Engineer: The target is a putative tail protein from a viral metagenome, possibly just one domain of it: MPQAGIEVPDIGARVYHSASQVIPHIATTTLAFNSERWDTDTIHDLVINNSRLTCKTAGKYLISASVEWAPNAVGYRQLVLFLNGGINIAMVNPNANAIATTRITISTVYNLAINDYVEVLAYQTSGGNLNINPAGNWTPEFMIQRIG

The starting binder is an antibody Fv: VH: DVQLQESGPSLVKPSQTLSLTCSVTGDSVTKNDWSWIRKFPGNRLEYMGYVKKNGTPEYNPSLKSRISITRDTSKNQYYLDLNSVTTEDTATYYCANGLLEYWGQGTLVTVSA VL: DIVLTQSPATLSVTPGNSVSLSCRASQSVDSQLHWYQQKSHESPRLLIKYASSLQSGIPSRFSGSGSGTDFTLSINSVETEDFGMYFCQQNKEGPVTFGGGTKLEIK

Folding the sequences together gives this model.
């Protein structure tokens, strides 16, 4: 346990998107994030590559995303935490909620080197286009926090 | 209500530095990213670069080391400097926020001897 | 750089008719594709953001669709005020790039 009075650096970011994003049927889509709740280590860029949270201080990170899909009862919904444009580091794919909207949280802890970046991929099988609409403080949210 | 206004010379000689000012009202230059874009004769748009909320600039690689984008938070302004201009830099120059939602009116800058 | 190719270069239309304008990206931009209108002697105006989201204050006769590499801007029942240039723009990857534009003109 850390000693009393030792300050632990706050290294992390939480980002969101303020507009609807269309996810086509059976087409993997990288989620964009055009807004920041905080960013303490220049992890995110609003303008270019805004889908990415990029490691600037190496370490172990808690990585999480929270997404609500527009109402639709058909098929399944998938989220992936995607490293460096090539490696799945977490994946979740529940069936659509038949009664209410489908809401998904995905999380992992992963060792990131400087310039590693993570994105959120979305995929769905509803038979047509399906939106991820912005709402409240829970969707779409993407965050990273260094824990060691 | 965000408004942006470009100002600066309309005529610049080759090899000189083109310097433009964007005055921002209705928002703070420290609370957004701010861009410069230009439109050449023939309707070609080129994104030149932006300055981030933290003051760090990012530039289009096509402009390499010729470009500088800076800001003055006390005046709520940000600036474009383009060095060593040629007649190929003749264009209408626009300022805009980083996500290109709000644009200035544009200012035509002609580069000629 | 991601190249955006707009077609047609010029589109002549009688007011009241509907049109579709195409933008094709050289690689996937997912939904980070935006549409602008620019009339003579005016600044660009954002119409559609993120492929299909209508910007506030833009008439509902404008709509956008597509993802990945192929995008369409549609104008239902073109009005005389709609004539001008239309540009697509991507910010998926740097540098930010624009399409070459489509000129919408009266037939």
């Amino acid at each position: 346990m850390p000693q009393a009075g030792i300050e632990v650096p706050d290294i992390g970011a939480r980002v969101y998107h303020s507009a609807s994003q269309v996810i086509p049927h059976i087409a993997t889509t990288t989620l964009a994030f055009n807004s920041e709740r905080w960013d303490t280590d220049t992890i995110h860029d609003l303008v270019i590559n805004n889908s990415r949270l990029t490691c600037k201080t190496a370490g172990k990170y808690l990585i999480s995303a929270s997404v609500e899909w527009a109402p639709n009862a058909v098929g399944y919904r998938q989220l992936v935490l995607f490293l460096n444009g090539g490696i799945n580091i977490a994946m979740v794919n529940p069936n659509a909620n038949a009664i209410a909207t489908t809401r998904i949280t995905i999380s992992t802890v992963y060792n990131l080197a400087i310039n590693d970046y993570v994105e959120v991929l979305a995929y769905q099988t509803s038979g047509g286009n399906l939106n991820i609409n912005p709402a409240g403080n829970w969707t779409p949210e993407f965050m990273i926090q260094r824990i060691g | 209500d965000v408004q942006l206004q470009e100002s600066g010379p309309s005529l610049v000689k080759p090899s000189q530095t083109l310097s433009l000012t964007c005055s921002v009202t209705g928002d703070s230059v420290t609370k957004n990213d701010w861009s410069w874009i230009r439109k050449f004769p023939g309707n070609r748009l080129e994104y030149m670069g932006y300055v981030k909320k933290n003051g760090t600039p990012e530039y289009n690689p096509s402009l390499k080391s010729r470009i500088s984008i800076t800001r003055d938070t006390s005046k709520n302004q940000y600036y474009l400097d383009l060095n060593s201009v040629t007649t190929e830099d003749t264009a209408t120059y626009y300022c805009a926020n980083g996500l290109l939602e709000y644009w200035g009116q544009g200012t035509l800058v002609t580069v000629s001897a | 750089d991601i190249v955006l190719t707009q077609s047609p270069a010029t589109l002549s239309v009688t007011p009241g008719n509907s049109v579709s304008l195409s933008c094709r990206a050289s690689q996937s931009v997912d939904s980070q594709l935006h549409w602008y209108q620019q009339k003579s002697h005016e600044s660009p105006r954002l119409l559609i953001k993120y492929a299909s989201s209508l910007q506030s204050g833009i008439p509902s006769r404008f709509s956008g669709s597509g993802s990945g590499t192929d995008f369409t801007l549609s104008i239902n029942s073109v009005e005389t005020e709609d004539f001008g240039m239309y540009f697509c723009q991507q910010n998926k990857e740097g540098p930010v790039t624009f399409g070459g534009g489509t000129k919408l003109e009266i037939k």

Where do they meet?

Analyst: The heavy chain, HC, faces the target's acidic Glu36 and Asp45 and hydrophobic Leu46 and Val47. The light chain, LC, follows that loop to target Asn50 and also covers His17, Ala19, Ala32 and Asn34. Binder residues carry HC or LC, and numbering runs sequentially along each chain. Every structure and binding effect here is inferred by computation, not observed.

Engineer: What does LC Tyr50 to Arg do?

Analyst: It is predicted to destabilize the complex greatly. Tyrosine lies against target His17, Ala19 and Asn34, hydrogen-bonding to the last, while arginine touches and bonds to His17 alone. A long, positive side chain may suit this patch poorly.

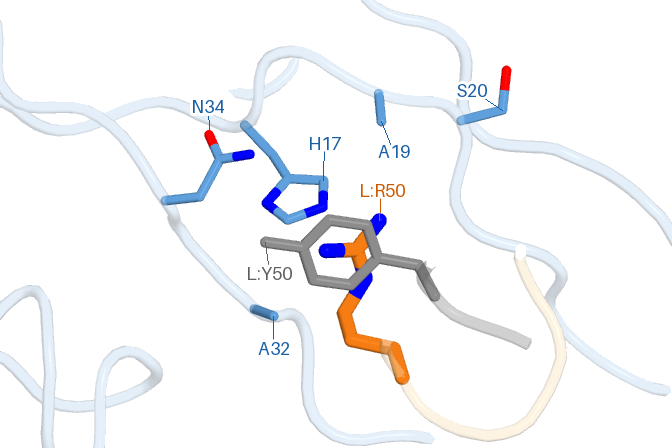
LC Tyr50 to Arg, with the old side chain gray, the new one orange, and target residues including His17 and Asn34 blue. In every panel, a dashed line is a polar contact in that particular model; a bond that most other predictions lack is treated as absent in the text.

Engineer: And HC Tyr50 to Ser, LC Ser31 to Asn and LC Gly94 to Asp?

Analyst: That design comes out far behind, with no reliable pose. HC Tyr50 hydrogen-bonds to target Asp45 and covers Val47, whereas the two LC positions only graze the target. Losing the ring is a plausible cause, though it isn't isolated.

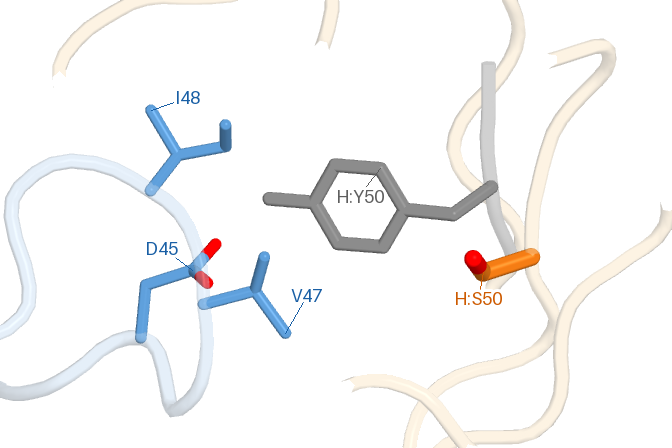
HC Tyr50 to Ser beside target Asp45, Val47 and Ile48.

Engineer: What about HC Lys52 to Ser alone?

Analyst: It is predicted to bind more weakly. Lysine forms a salt bridge with target Asp45, which the short, neutral serine scarcely reaches. A new bridge from HC Lys53 to target Asp39 apparently doesn't compensate.

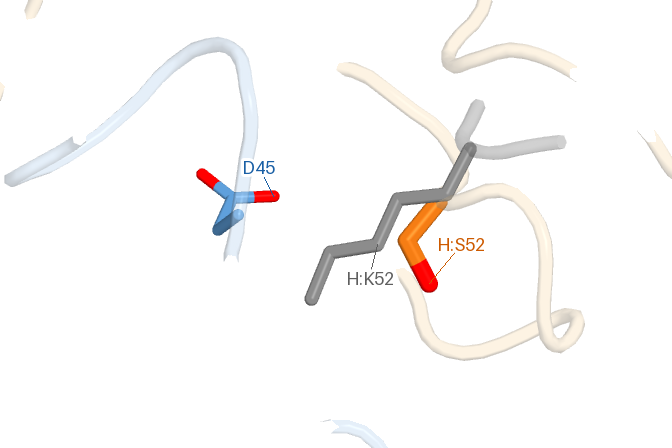
HC Lys52 to Ser beside target Asp45.

Engineer: How about HC Asn54 to Lys, LC Tyr50 to Arg and LC Ser52 to Glu?

Analyst: Together they are predicted to be very harmful, and the pose is too uncertain to show new contacts. The arginine is already costly alone and may account for this, since the other two positions originally just brush target Thr42 and Val22.

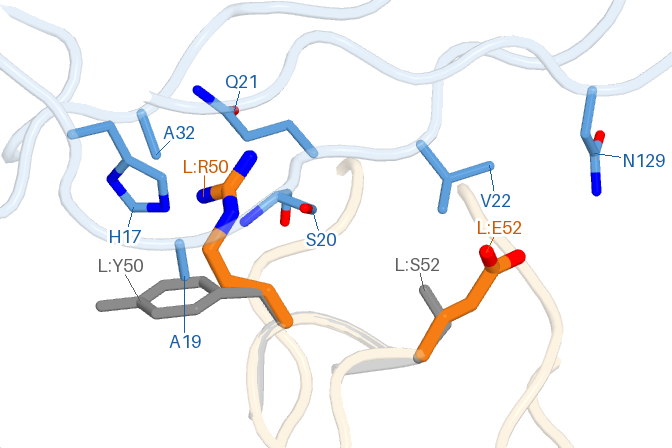
LC Tyr50 to Arg and LC Ser52 to Glu, overlaid on the earlier pose, near target His17, Ala19 and Val22.

Engineer: Take LC Gln32 to Glu, LC Glu93 to Asp and LC Gly94 to Phe.

Analyst: The design falls behind in the prediction. Glutamine rests on target Ala32 and hydrogen-bonds to Asn50, while glutamate, lacking the amide donor, hardly meets either. The aspartate stays peripheral. New packing, of phenylalanine against target Ile48 and HC Asn54 against target Thr42, seems insufficient.

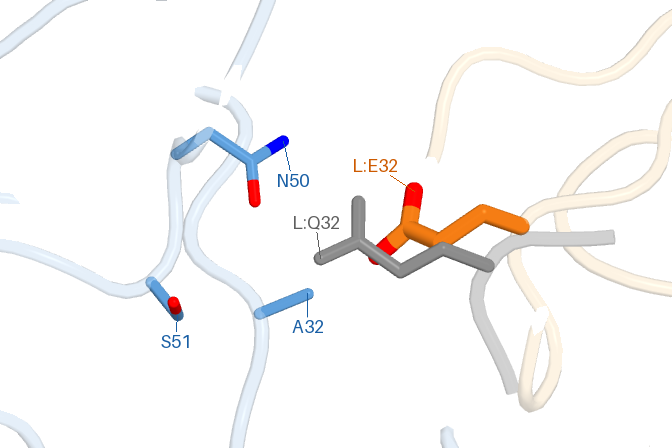
LC Gln32 to Glu near target Ala32, Asn50 and Ser51.

Engineer: What happens with LC Asn91 to Arg?

Analyst: It is predicted to be harmless but no gain, so the incumbent stays. A hydrogen bond to the backbone of target Val47 gives way to packing against that residue, and LC Gln32 loses its bond to target Asn50. Arginine's long stem may offset those losses.

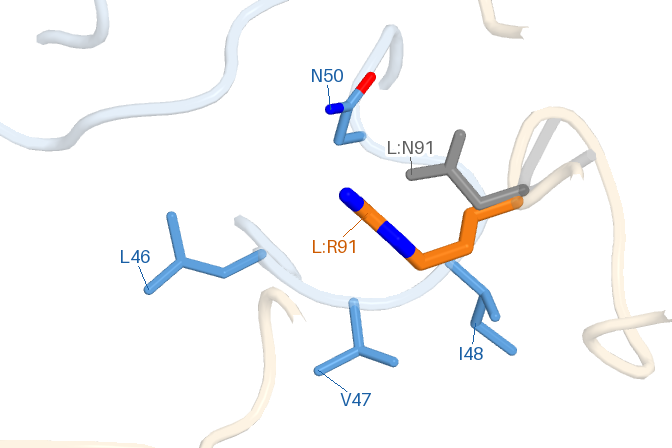
LC Asn91 to Arg near target Val47 and Asn50.

Engineer: And HC Asn54 to Ser, HC Leu99 to Ser and LC Tyr50 to Glu?

Analyst: They come out about level in the prediction and aren't kept. Glutamate trades the tyrosine's contacts for a hydrogen bond to target His17 and packing on Gln21 and Ala32. Neither serine holds a contact. HC Asp33 gains a bond to the backbone of target Leu46, while the HC Lys52 bridge and LC Gln32 bond disappear, so the changes may cancel.

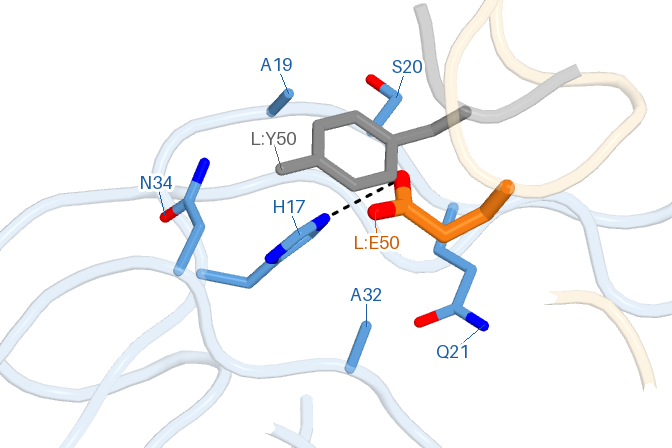
LC Tyr50 to Glu near target His17, Gln21 and Ala32.

Engineer: What does HC Asp33 to Tyr do?

Analyst: It is predicted to stabilize the complex, and this design becomes the incumbent. Aspartate puts a negative charge beside target Asp45. Tyrosine instead packs against it, still covers Leu46 and Val47, and hydrogen-bonds to Glu36 and the backbone of His44. Relieved repulsion and longer reach probably both contribute.

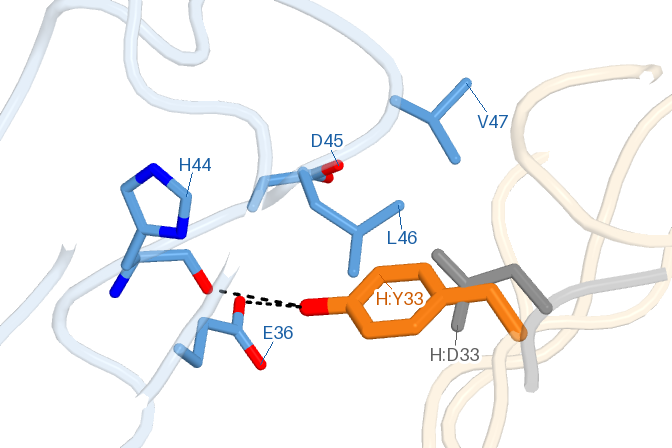
HC Asp33 to Tyr among target Glu36, His44, Asp45, Leu46 and Val47.

Engineer: From there, LC Tyr50 to Val, LC Ser52 to Met and LC Ser53 to Gly?

Analyst: That design is predicted to bind more tightly, and all three replacements carry forward. Valine leaves the tyrosine's partners for target Gln21 and Ala32. Methionine lies across hydrophobic Val22 and Pro24, where serine only skims Val22. Glycine gives up a bond to the backbone of target Ser20, while LC Asn91 gains a backbone bond with target Asn49. Better nonpolar packing may explain it, but no single replacement can claim the credit.

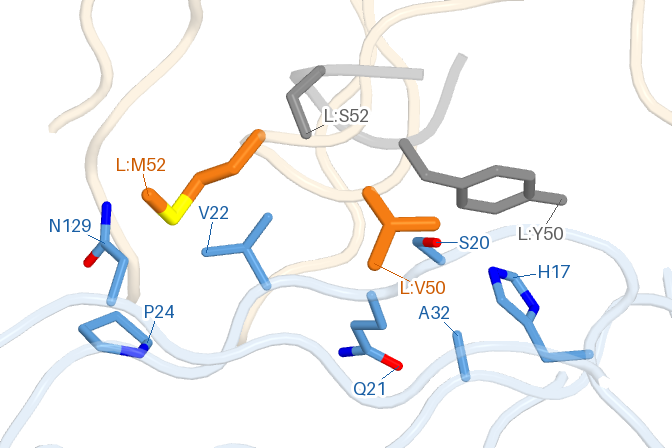
LC Tyr50 to Val and LC Ser52 to Met near target Gln21, Val22, Pro24 and Ala32.

Engineer: How about HC Gly98 to Thr, LC Asp30 to Leu and LC Gly94 to Phe?

Analyst: The prediction puts them far behind. Locally they look reasonable: leucine removes a like charge near target Glu119, threonine meets Val47, and phenylalanine meets Ile48. But HC Tyr33 loses target Val47, LC Val50 loses target Ala32, and the new LC Asn91 bond goes. Bulk at the glycines may displace these contacts.

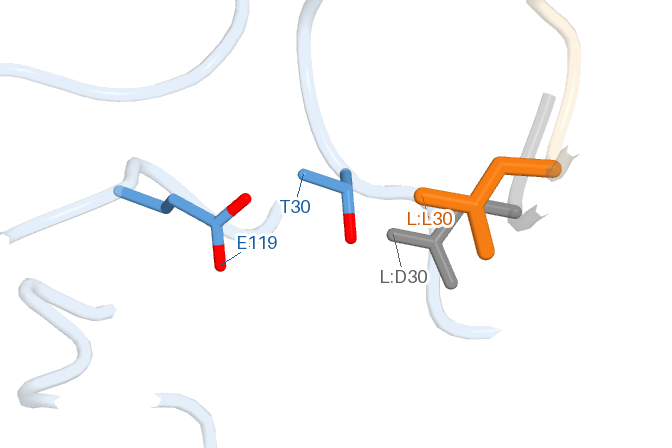
LC Asp30 to Leu near target Thr30 and Glu119.

Engineer: And HC Lys52 to Arg, HC Gly98 to Arg and LC Val96 to Pro?

Analyst: Much weaker binding is predicted, and no dependable pose emerges. The original residues bridge to target Asp45, graze Val47 and rest on Ile48, respectively. Crowding along that loop is possible, but there are no new contacts to judge by.

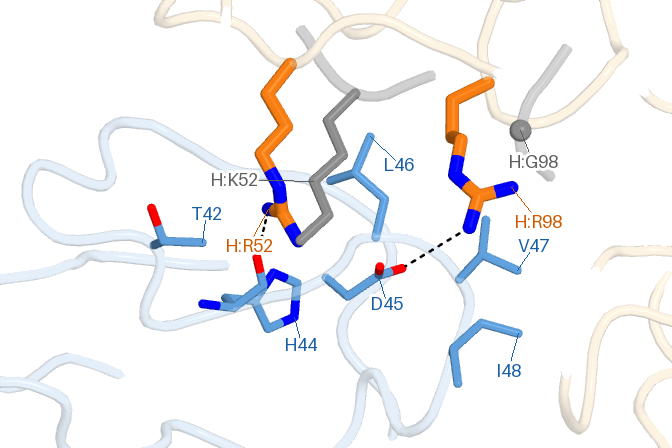
HC Lys52 to Arg and HC Gly98 to Arg near target Asp45 and Val47.

Engineer: Consider HC Tyr33 to Ser, HC Tyr50 to Phe and LC Glu93 to Val.

Analyst: These are predicted to destabilize the complex severely. Serine loses the bonds to target Glu36 and His44 and nearly all the packing. Phenylalanine keeps Val47 and Ile48 but has no hydroxyl for Asp45, and valine drops only faint contacts. The tyrosine replacements are the likelier causes.

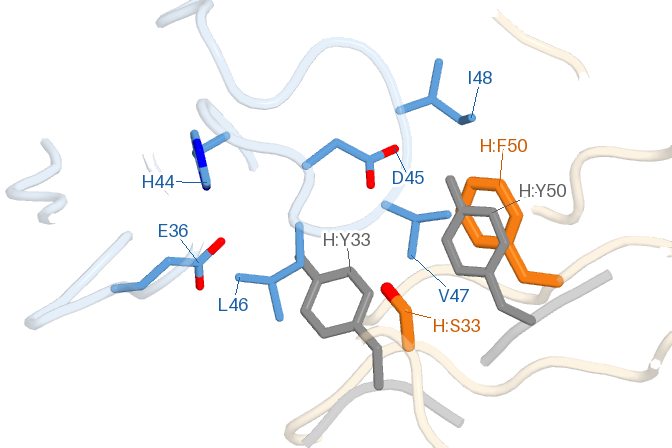
HC Tyr33 to Ser and HC Tyr50 to Phe near target Glu36, Asp45 and Val47.

Engineer: What about HC Tyr33 to Trp, HC Gly98 to Pro and LC Ser31 to Asn?

Analyst: The set is predicted to be harmful. Tryptophan preserves the tyrosine's packing but neither hydrogen bond. HC Tyr50 also loses packing, and HC Lys53 its bridge to target Glu36. Proline's contact with target Val47 and asparagine's bond to the Thr30 backbone apparently can't make up for that.

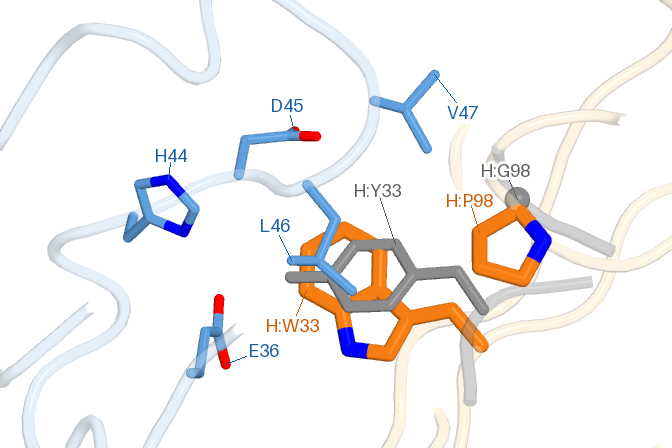
HC Tyr33 to Trp and HC Gly98 to Pro near target Glu36, His44 and Val47.

Engineer: And HC Thr56 to Ser, HC Leu99 to Ile and LC Lys49 to Asn?

Analyst: This design comes out ahead in the prediction and becomes the incumbent. At LC 49, a framework position, lysine only brushes target Ala19, whereas asparagine hydrogen-bonds to His17 and the Ser20 backbone. Isoleucine keeps target Asn34 but releases Leu46, and HC 56 has no lasting contact either way. HC Lys53 adds a bond to the backbone of target Glu36. The new bonds are a likely reason, though none is isolated.

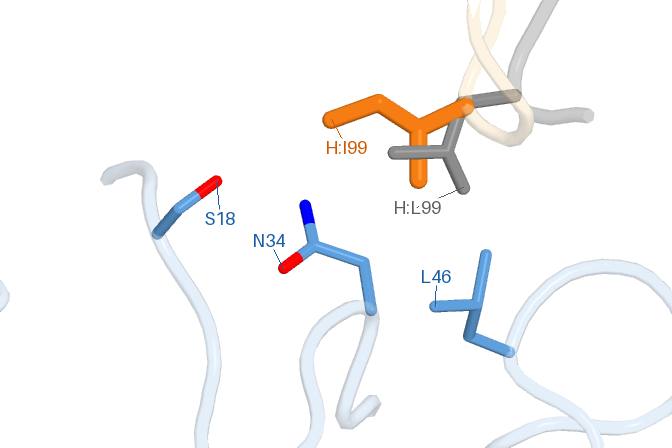
HC Leu99 to Ile near target Ser18, Asn34 and Leu46.

Engineer: How do HC Gly98 to Ser, LC Val50 to Tyr and LC Gly94 to Phe fare?

Analyst: They are predicted to weaken binding sharply. Tyrosine swaps target Gln21 for His17, phenylalanine presses on Val47 and Ile48, and serine adds no contact. Meanwhile LC Asn49 and LC Gln32 lose their bonds to target His17 and Asn50, and HC Tyr33 loses target Val47. Added bulk may again disturb the fit.

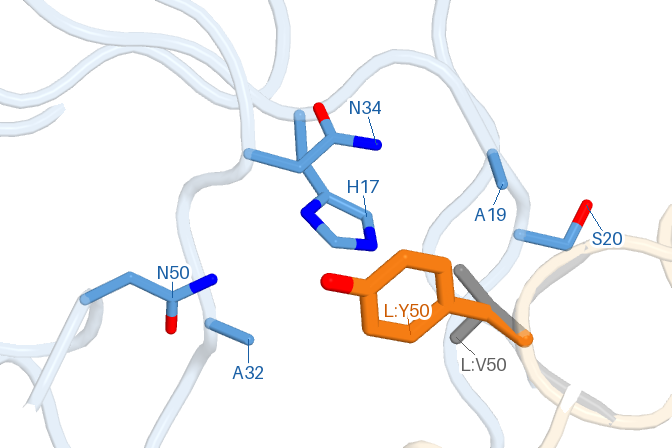
LC Val50 to Tyr, with the old binder overlaid on the new pose, near target His17 and Ala32.

Engineer: Which design is best overall?

Analyst: The one with HC Tyr33, Ser56 and Ile99 and LC Asn49, Val50, Met52 and Gly53. It comes out far ahead of the start, with a confidently predicted interface: VH: DVQLQESGPSLVKPSQTLSLTCSVTGDSVTKNYWSWIRKFPGNRLEYMGYVKKNGSPEYNPSLKSRISITRDTSKNQYYLDLNSVTTEDTATYYCANGILEYWGQGTLVTVSA VL: DIVLTQSPATLSVTPGNSVSLSCRASQSVDSQLHWYQQKSHESPRLLINVAMGLQSGIPSRFSGSGSGTDFTLSINSVETEDFGMYFCQQNKEGPVTFGGGTKLEIK

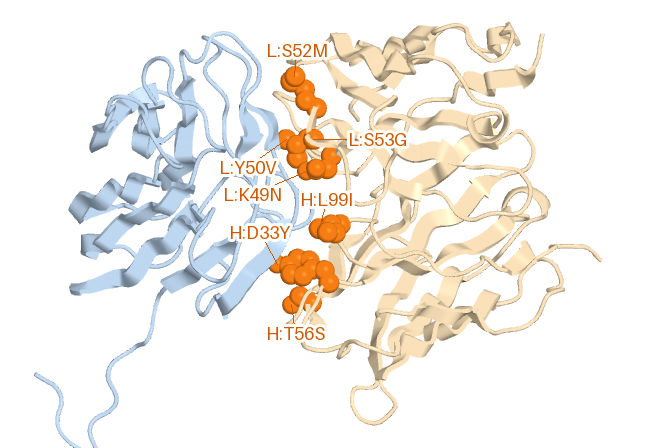
The whole final complex, with the target pale blue, the binder pale orange, and side chains that differ from the start as orange spheres.

Engineer: So what does this target want from a binder?

Analyst: Around target Glu36 and Asp45, the predictions favor tyrosines at HC 33 and 50, which hydrogen-bond while covering the hydrophobic loop, and lysines at HC 52 and 53 for salt bridges. They favor amides at LC 32 and 49, facing target Asn50 and His17, and nonpolar LC Val50 and Met52 toward target Ala32, Val22 and Pro24, although that evidence comes from combined replacements. LC Asn91 bonds to the loop's backbone, with arginine tolerated there.

They disfavor aspartate at HC 33, serine at HC 52 and arginine at LC 50. Every design replacing HC Gly98 or LC Gly94 also falls behind, always alongside other replacements, so keeping both glycines is the cautious choice.